Student: The target is an SRPBCC family protein from Halobacteria, possibly just one domain of it.

Target sequence: MPTFEHTIDVAAPVEHVSEFMTDPANWPRTHASISQLEITESSDDETRMDATFRVLGIGNEGEMVQRILEPDAHVEVSFESDGLSGTADYRYSESDGVTTIVEFVDYEFGDSLLDRIMEPVAKRYNERQFRHSLESSKELIEAELAENERMAAA

Starting minibinder sequence: SDEEDETGGISEEQENRNIATVTRLLKKFLKQLKNSKDGKYDEDLLAEVRAAISQLGPRLARAVMARFDAALAAFKARF

This is the structural model for those sequences.
């Protein structure tokens, strides 16, 4: 079962980072692979969603479940579709006003003949897409915080 | 090592477009094989698939082509 890990630093308090990262409304803005998302059930610690994903240029309808395992510290997102299924685990820590996000992803592709032939490409593509999504989230969070600081200083 | 060969000197955007092309053509070709009753397939589409795979950069192209060739050989062996 393939896995990868990414780490990124965000110049923002952990509560702000966690709030942004755990709001599914932000995911289509930061994840090029998510074109449509609809919350189907929500509670304090669990959110279920239907989404349309693009994997290797192919659109797939699927389901995601976000679970807040430890507020501002540990969040798990499971995803399920025909072409890609797995779990993305997010751990947050803060030091000196900087939040470190550790993203650990555990996934598998479908086992169709196409999936087996394309596996080397799918692995590279998937890891890259997750990394880009973290980078996009960092950019948006830091821009939002910088704007808040300018407004407060005025 | 794999990191140096993955791009083949092309941008990530171009690589993603190449991947989408391979996926689309390969899906179409494999569907044709799945539906074949007599072992025949479109030779022009086959050539398009191979050309698209060749655009993936050396290591990925080699890995994908090897897997594709094995699949095509298995299909032919049934007929």
């Amino acid at each position: 079962m393939p896995t990868f890990e990414h780490t990124i630093d965000v110049a923002a308090p952990v509560e702000h980072v966690s709030e942004f990262m755990t709001d599914p409304a932000n995911w289509p803005r930061t994840h090029a692979s998510i074109s449509q998302l609809e919350i189907t059930e929500s509670s304090d610690d669990e959110t279920r969603m239907d989404a349309t994903f693009r994997v290797l240029g192919i659109g797939n309808e699927g389901e995601m479940v976000q679970r807040i395992l430890e507020p501002d510290a540990h969040v798990e997102v499971s995803f399920e579709s025909d072409g890609l299924s797995g779990t993305a685990d997010y751990r947050y820590s803060e030091s000196d006003g900087v939040t470190t996000i550790v993203e650990f992803v555990d996934y598998e592709f479908g086992d169709s003949l196409l999936d087996r032939i394309m596996e080397p490409v799918a692995k590279r593509y998937n890891e890259r897409q997750f990394r880009h999504s973290l980078e996009s989230s960092k950019e948006l969070i830091e821009a939002e915080l910088a704007e808040n600081e300018r407004m407060a200083a005025a | 090592s794999d990191e140096e060969d993955e791009t083949g000197g092309i941008s990530e955007e171009q690589e993603n477009r190449n991947i989408a092309t391979v996926t689309r053509l390969l899906k179409k070709f494999l569907k044709q094989l799945k539906n074949s009753k007599d072992g025949k397939y479109d030779e022009d589409l086959l050539a398009e698939v191979r050309a698209a795979i060749s655009q993936l950069g050396p290591r990925l192209a080699r890995a994908v082509m090897a897997r594709f060739d094995a699949a095509l050989a298995a299909f032919k062996a049934r007929f």

Tutor: Every structure and binding effect we discuss is predicted, and none is measured.

Student: The first mutant is A63N/A71D. In the binder's third helix, A63 rests on target P120 and A71 on target L113. True or false: it is predicted to outperform the starting sequence.

Tutor: False, the two tie in the prediction. N63 and D71 keep the same partners, so these spots seem to tolerate polar side chains. The start remains the parent sequence, the best design so far.

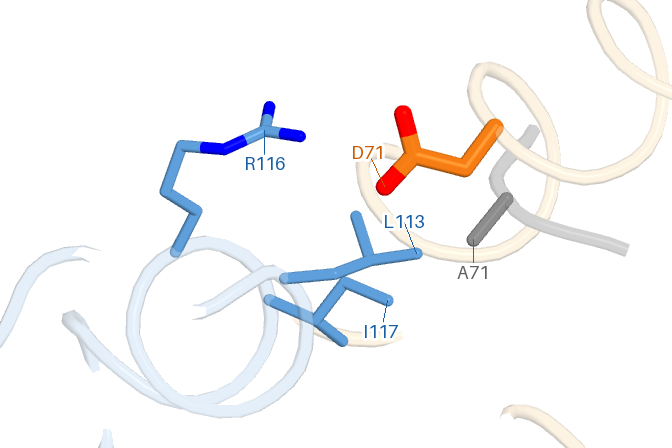
A71D is shown near target L113, R116 and I117, with the old side chain gray, the new one orange and target residues blue. Each close-up shows one of several predicted models, with close polar atoms joined by dashes; a bond that most other predictions lack is treated as absent in the text.

Student: Binder T7, in a loop, grazes target R124, while L26, in the first helix, lies against target L114, I117 and M118. Tell me plainly whether T7W/L26F helps or harms predicted binding.

Tutor: Neither, really. W7 leans on R124, and F26 meets the same hydrophobic patch as the leucine. The added bulk fits without evident benefit, so the parent sequence stays.

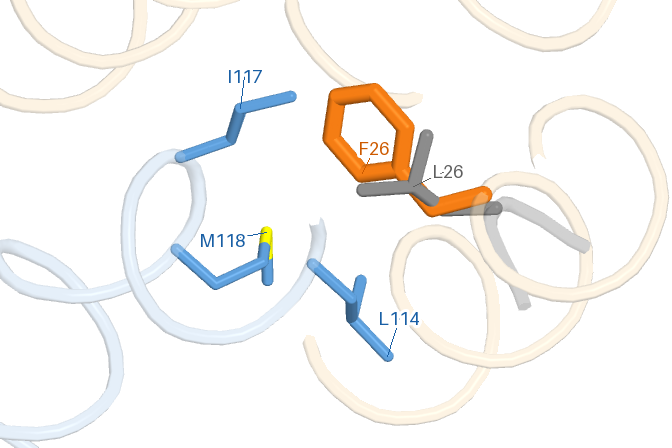
L26F is shown with target L114, I117 and M118.

Student: Binder E6, in that loop, forms a salt bridge with target R124, and L60, in the third helix, touches target P120 and V121. Is E6Q/L60I modelled as a weaker or stronger partner?

Tutor: Apparently neither, so it isn't kept. Neutral Q6 loses the salt bridge. I60 keeps the leucine's contacts and adds R124, while binder V64 reaches P120. Either that salt bridge matters little or the new packing offsets its loss.

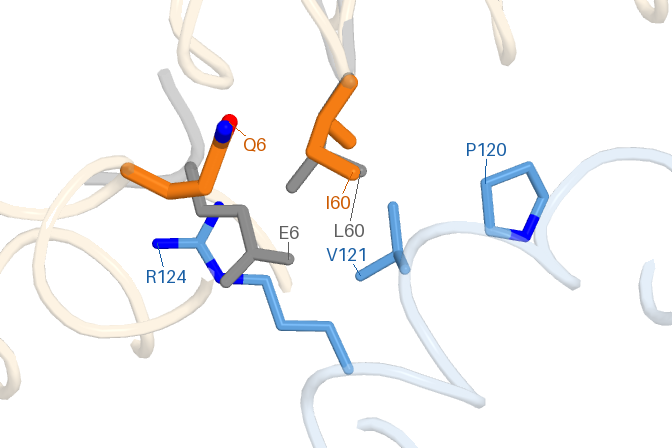
L60I and E6Q are shown with target P120, V121 and R124.

Student: Further along the binder's third helix, F68 sits on target I117 and A71 on target L113. True or false: F68L/A71V is expected to beat the parent sequence.

Tutor: False, they come out level, and the parent sequence stands. L68 still covers I117, and V71 touches both L113 and I117. An aromatic ring seems unnecessary here.

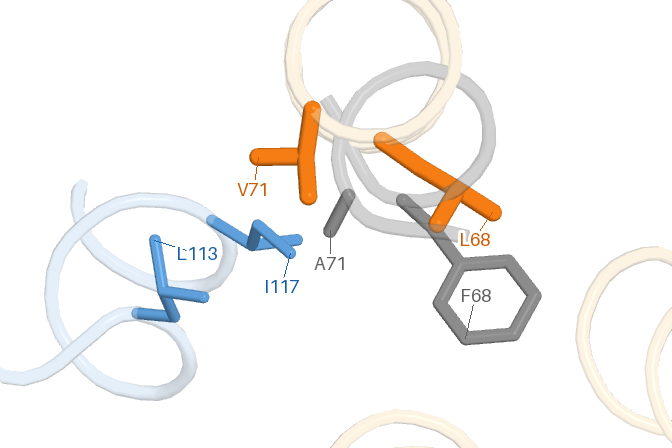
A71V and F68L are shown with target L113 and I117.

Student: Binder T23, in the first helix, hydrogen-bonds to the backbone of target L56 and touches both L56 and I58. Binder A63 meets target P120. Does T23I/A63M help or harm in the model?

Tutor: It makes no real difference and is set aside. Isoleucine has no hydroxyl for that hydrogen bond and retains only I58, while M63 stays on P120. The bond looks dispensable, at least in this pairing.

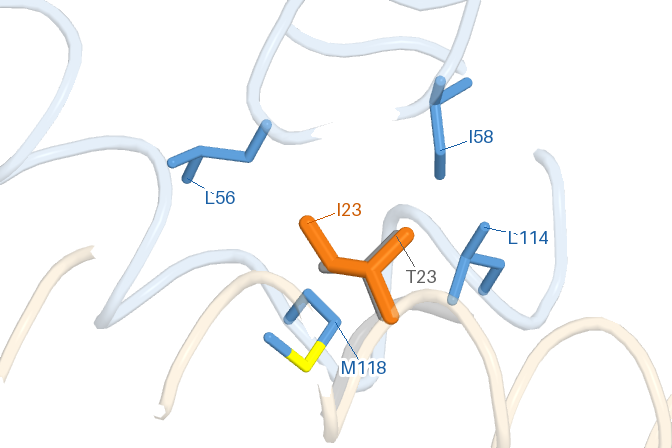
T23I is shown with target L56, I58, L114 and M118.

Student: What about L26A/A71E? Binder L26 covers target L114, I117 and M118, and A71 touches target L113. Is the predicted binding weaker or stronger?

Tutor: About the same, so we don't adopt it. A26 only brushes L114, and binder L60 loses target V121. E71, however, touches L113 and I117 and forms a salt bridge with target R116. That may compensate for the lost packing, so we can't conclude that L26 is unimportant.

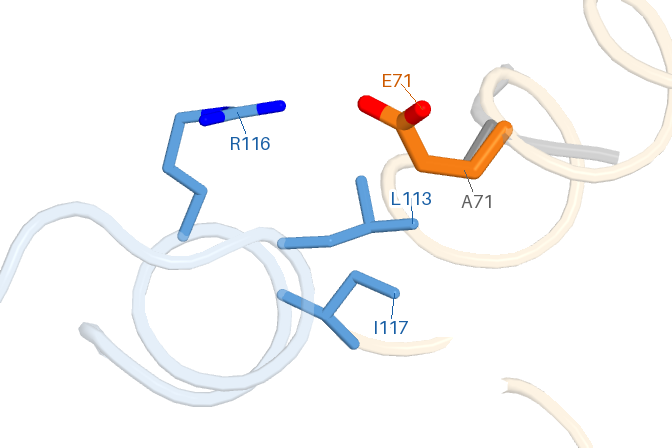
A71E is shown with target L113, R116 and I117.

Student: Binder E48, in the second helix, has no lasting contact with the target. True or false: E48L is predicted to improve on the parent sequence.

Tutor: False, it's a tie, and nothing carries forward. L48 makes no stable contact either, which probably explains why removing the charge changes so little.

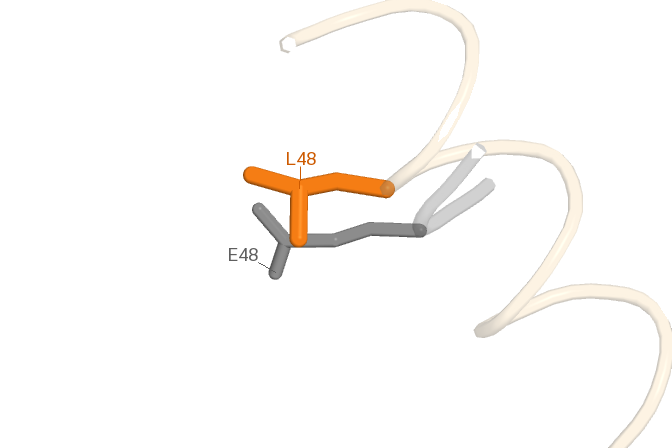
E48L is shown with no target residue near enough to draw.

Student: Binder E6 pairs with target R124, and F68 rests on target I117. Plainly, is E6K/F68W expected to help or harm?

Tutor: It is expected to harm binding greatly, and we drop it. The model can no longer place the binder reliably. Lysine might be repelled by R124, or tryptophan might be too bulky beside I117, but this mutant can't separate the two.

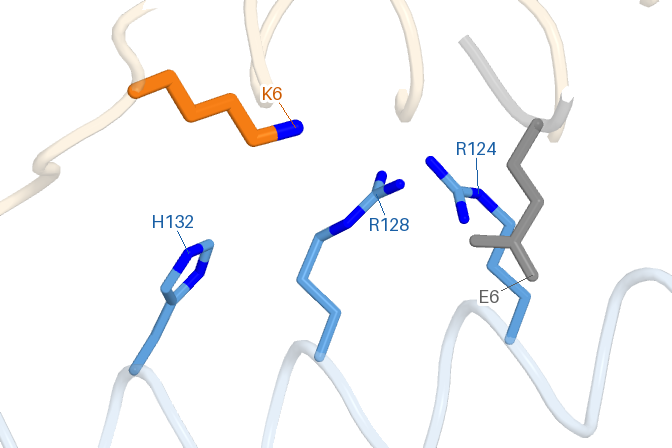
E6K is laid onto the parent sequence's pose, with target R124, R128 and H132.

Student: In the binder's first helix, I19 nestles against target L56, V121 and Y125, and L26 against target L114, I117 and M118. Is I19E/L26D computed to be a weaker or stronger partner?

Tutor: Far weaker, with no trustworthy bound arrangement, so the parent sequence stays. Both swaps put a negative charge against a largely hydrophobic surface, where giving up surrounding water is probably costly.

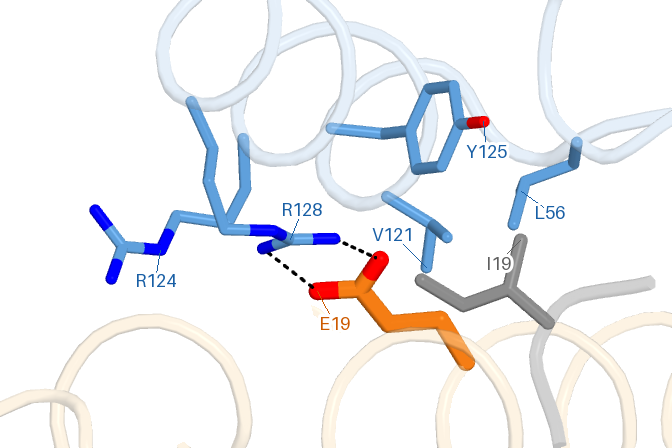
I19E is shown with target L56, V121, R124, Y125 and R128.

Student: Binder G57, in the loop before the third helix, makes no steady target contact, and F68 touches target I117. True or false: G57L/F68L should outperform the parent sequence in the prediction.

Tutor: True, and it becomes the new parent sequence. L68 stays on I117, while L57 just reaches target R124. Leucine may also restrain a loop that glycine leaves flexible. F68L appeared earlier in a tie, which hints at G57L, but neither swap is tested alone.

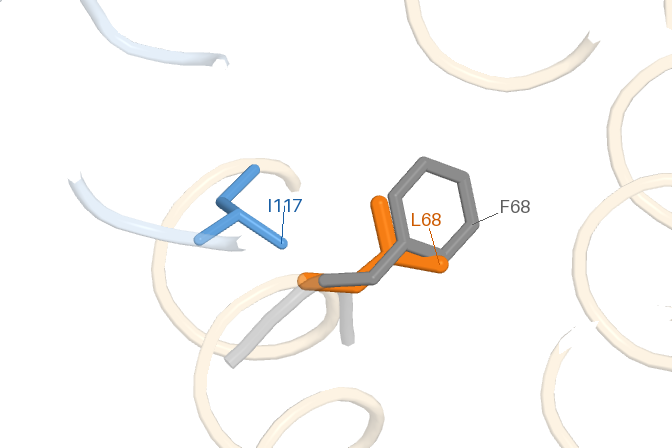
F68L is shown with target I117.

Student: In the binder's first helix, E12 now lies against target R128, forming a salt bridge, and hydrogen-bonds to target H132. Binder K27 touches target L114. Does E12D/K27L help or harm predicted binding?

Tutor: It helps, and both swaps join the parent sequence. The shorter D12 preserves the glutamate's interactions. L27 touches target I58 as well as L114, and binder L57 settles onto R124. Leucine plausibly suits those hydrophobic neighbours better than lysine, though the gain belongs to the pair.

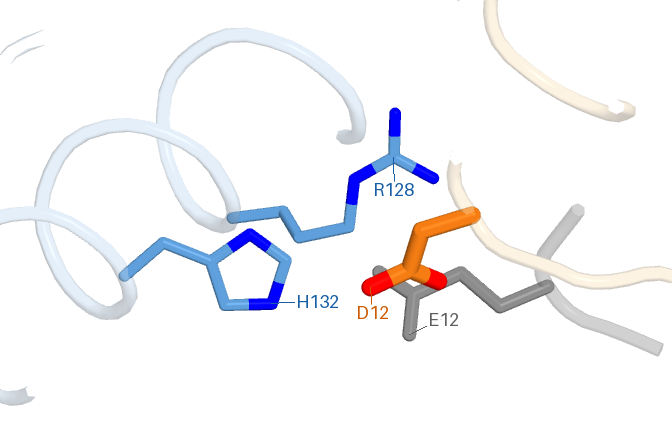
E12D is shown with target R128 and H132.

Student: Binder L60 currently contacts target P120, V121 and R124. Is L60Q modelled as a weaker or stronger partner?

Tutor: Stronger, it appears, so L60Q enters the parent sequence. Q60 keeps only V121, binder V64 picks up P120, and binder L27 loses target L114. Those contacts don't readily explain the gain. Perhaps this spot suits a side chain that packs with its stem and offers a polar tip to water.

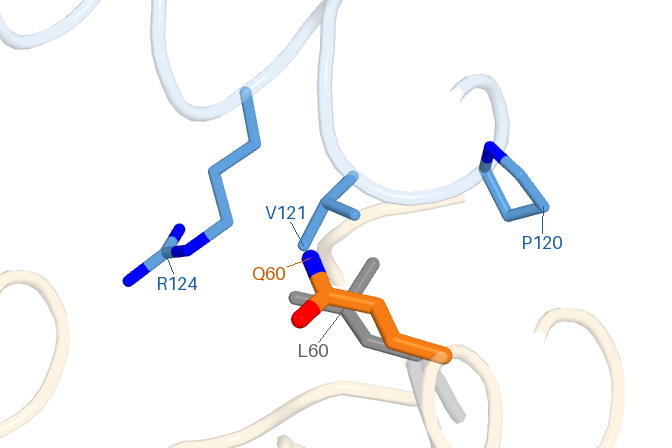
L60Q is shown with target P120, V121 and R124.

Student: Binder E15, in the first helix, lies against target R124 and R128 and forms salt bridges with both. True or false: E15P is predicted to bind better than the parent sequence.

Tutor: False, its predicted binding is far worse, and we keep E15. P15 has no lasting target contact, and binder L57 comes off R124. Proline removes the charge and lacks the backbone NH that a helix uses for hydrogen bonding, so both effects may contribute.

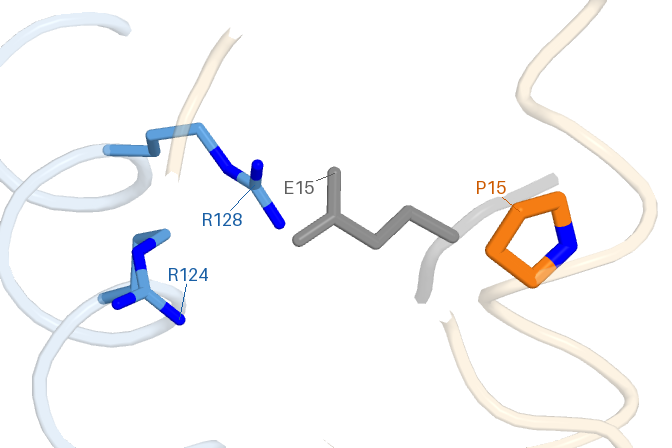
E15P is shown with target R124 and R128.

Student: Binder R67, in the third helix, hydrogen-bonds to the backbone of target R116, forms a salt bridge with E119, and lies across I117 and P120. Binder A71 now only skims target L113 and I117. Does R67Y/A71S help or harm in the model?

Tutor: It does heavy harm and is discarded. No reliable pose emerges. Tyrosine cannot reproduce arginine's charge pairing, and position 71 has tolerated polar residues before, so I suspect R67Y, without being able to isolate it.

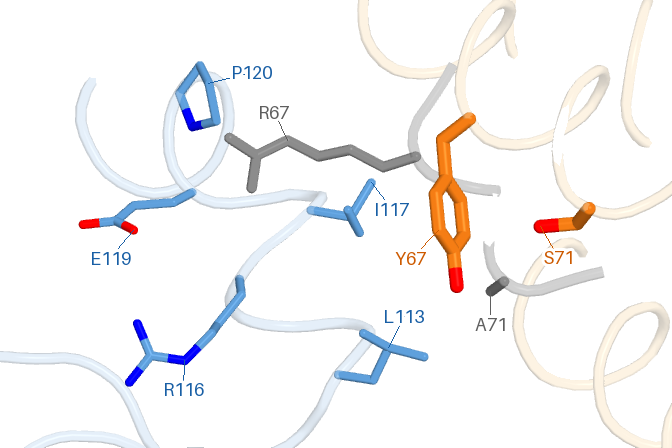
R67Y and A71S are shown with target L113, R116, I117, E119 and P120.

Student: Binder I19 sits against target L56 and V121, and A63 against target P120. Is I19R/A63S expected to be weaker or stronger?

Tutor: Weaker, so the parent sequence stays. S63 keeps P120, while R19 touches V121 and Y125 but leaves target L56. The binder's own L56 gains V121, yet binder N16 loses its hydrogen bond to target R128, and binder T23 loses target L56 and I58. A long, charged residue at 19 may disturb the seating of the first helix, although the swaps are tested only together.

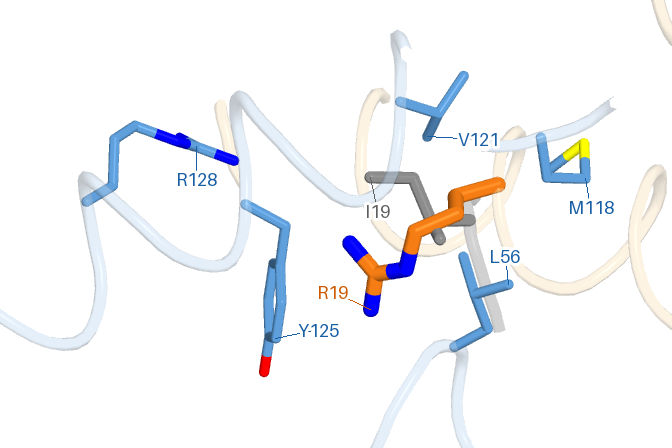
I19R is shown with target L56, M118, V121, Y125 and R128.

Student: Binder Q60 touches target V121, and its neighbour A61 has no stable target contact. True or false: Q60V/A61S comes out ahead in predicted binding.

Tutor: False, it falls behind and isn't kept. V60 touches P120 and V121, and S61 stays clear of the target. Binder I19 gains target Y125, and binder T23 and L27 gain target L114, but binder L57 loses R124. Extra packing is no guarantee of improvement. The result fits a preference for glutamine at 60, and both swaps may also make the helix less stable.

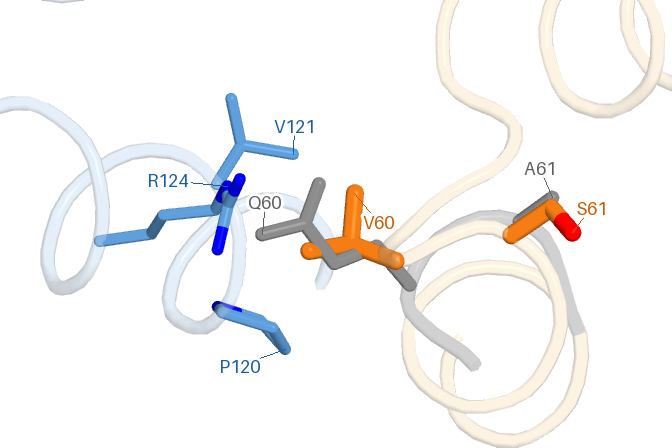
Q60V and A61S are shown with target P120, V121 and R124.

Student: Binder D2, in the opening loop, grazes target R124. Binder R67 has its polar bonds to target R116 and E119 and its packing on I117 and P120. Does D2Q/R67W help or harm predicted binding?

Tutor: It harms it, and we leave it behind. Q2 has no steady contact. W67 still covers I117 and P120, and binder L27 regains target L114, but the hydrogen bond and salt bridge vanish. Together with the tyrosine mutant, this suggests that packing alone can't replace arginine here.

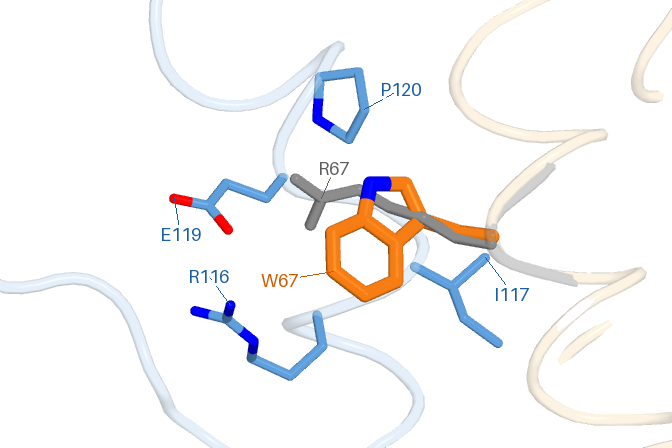
R67W is shown with target R116, I117, E119 and P120.

Student: Binder E15 bridges target R124 and R128. Next to it, N16 rests on target Y125 and hydrogen-bonds to R128 and Q129. Is E15Y/N16Q modelled as a weaker or stronger partner?

Tutor: Much weaker, so the parent sequence holds. Y15 merely brushes target V121, Q16 keeps Y125 without the hydrogen bonds, and binder L57 loses R124. The likely cause is the loss of the polar network around the target's arginines, to which either swap could contribute.

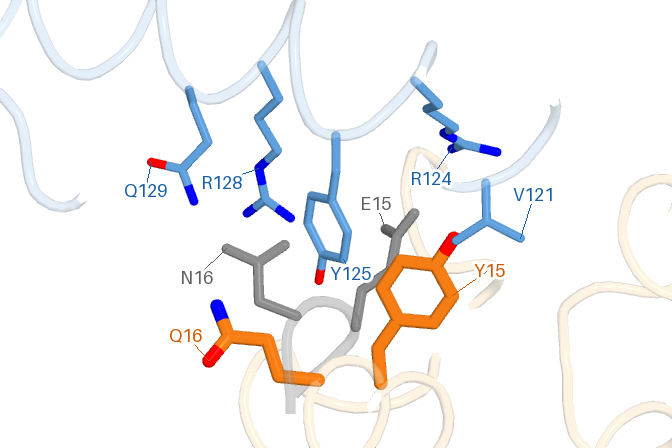
N16Q and E15Y are shown with target V121, R124, Y125, R128 and Q129.

Student: Which design is best overall?

Tutor: The one carrying E12D/K27L/G57L/L60Q/F68L. It is predicted to bind far better than the start, and its interface is modelled with confidence.

Final sequence: SDEEDETGGISDEQENRNIATVTRLLLKFLKQLKNSKDGKYDEDLLAEVRAAISQLLPRQARAVMARLDAALAAFKARF

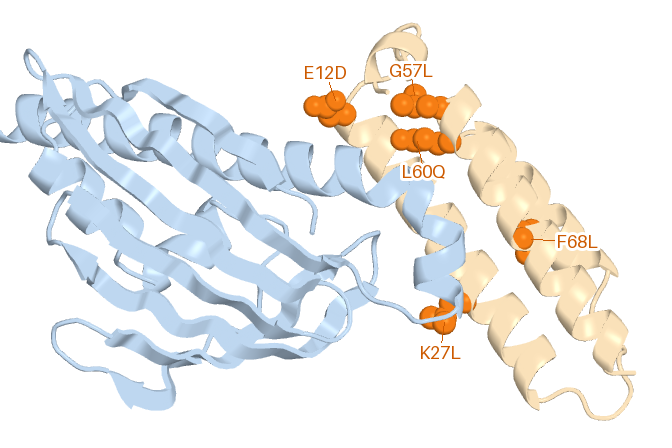
The whole final complex is shown with the target pale blue, the binder pale orange and side chains that differ from the start as orange spheres.

Student: So what does this target want from a binder?

Tutor: The predictions favor hydrophobic packing flanked by complementary charges. Binder I19, V22, L26 and L30 cover target L56, L113, L114, I117, M118 and V121, with T23 meeting the L56 backbone and I58. Binder A63 and V64 rest on target P120.

On one flank, they favor acidic E15 against target R124 and R128, with N16 hydrogen-bonding to R128 and Q129. On the other, they favor R67 reaching target E119 and the R116 backbone. Glutamine is preferred to leucine at binder position 60, while leucines at 27, 57 and 68 and aspartate at 12 are supported only as parts of paired swaps. Positions 48, 63 and 71 look tolerant.

The clearest thing to avoid is proline at 15. Paired swaps also warn against charges at 19 and 26, aromatic residues at 15 or 67, and lysine at 6 combined with tryptophan at 68.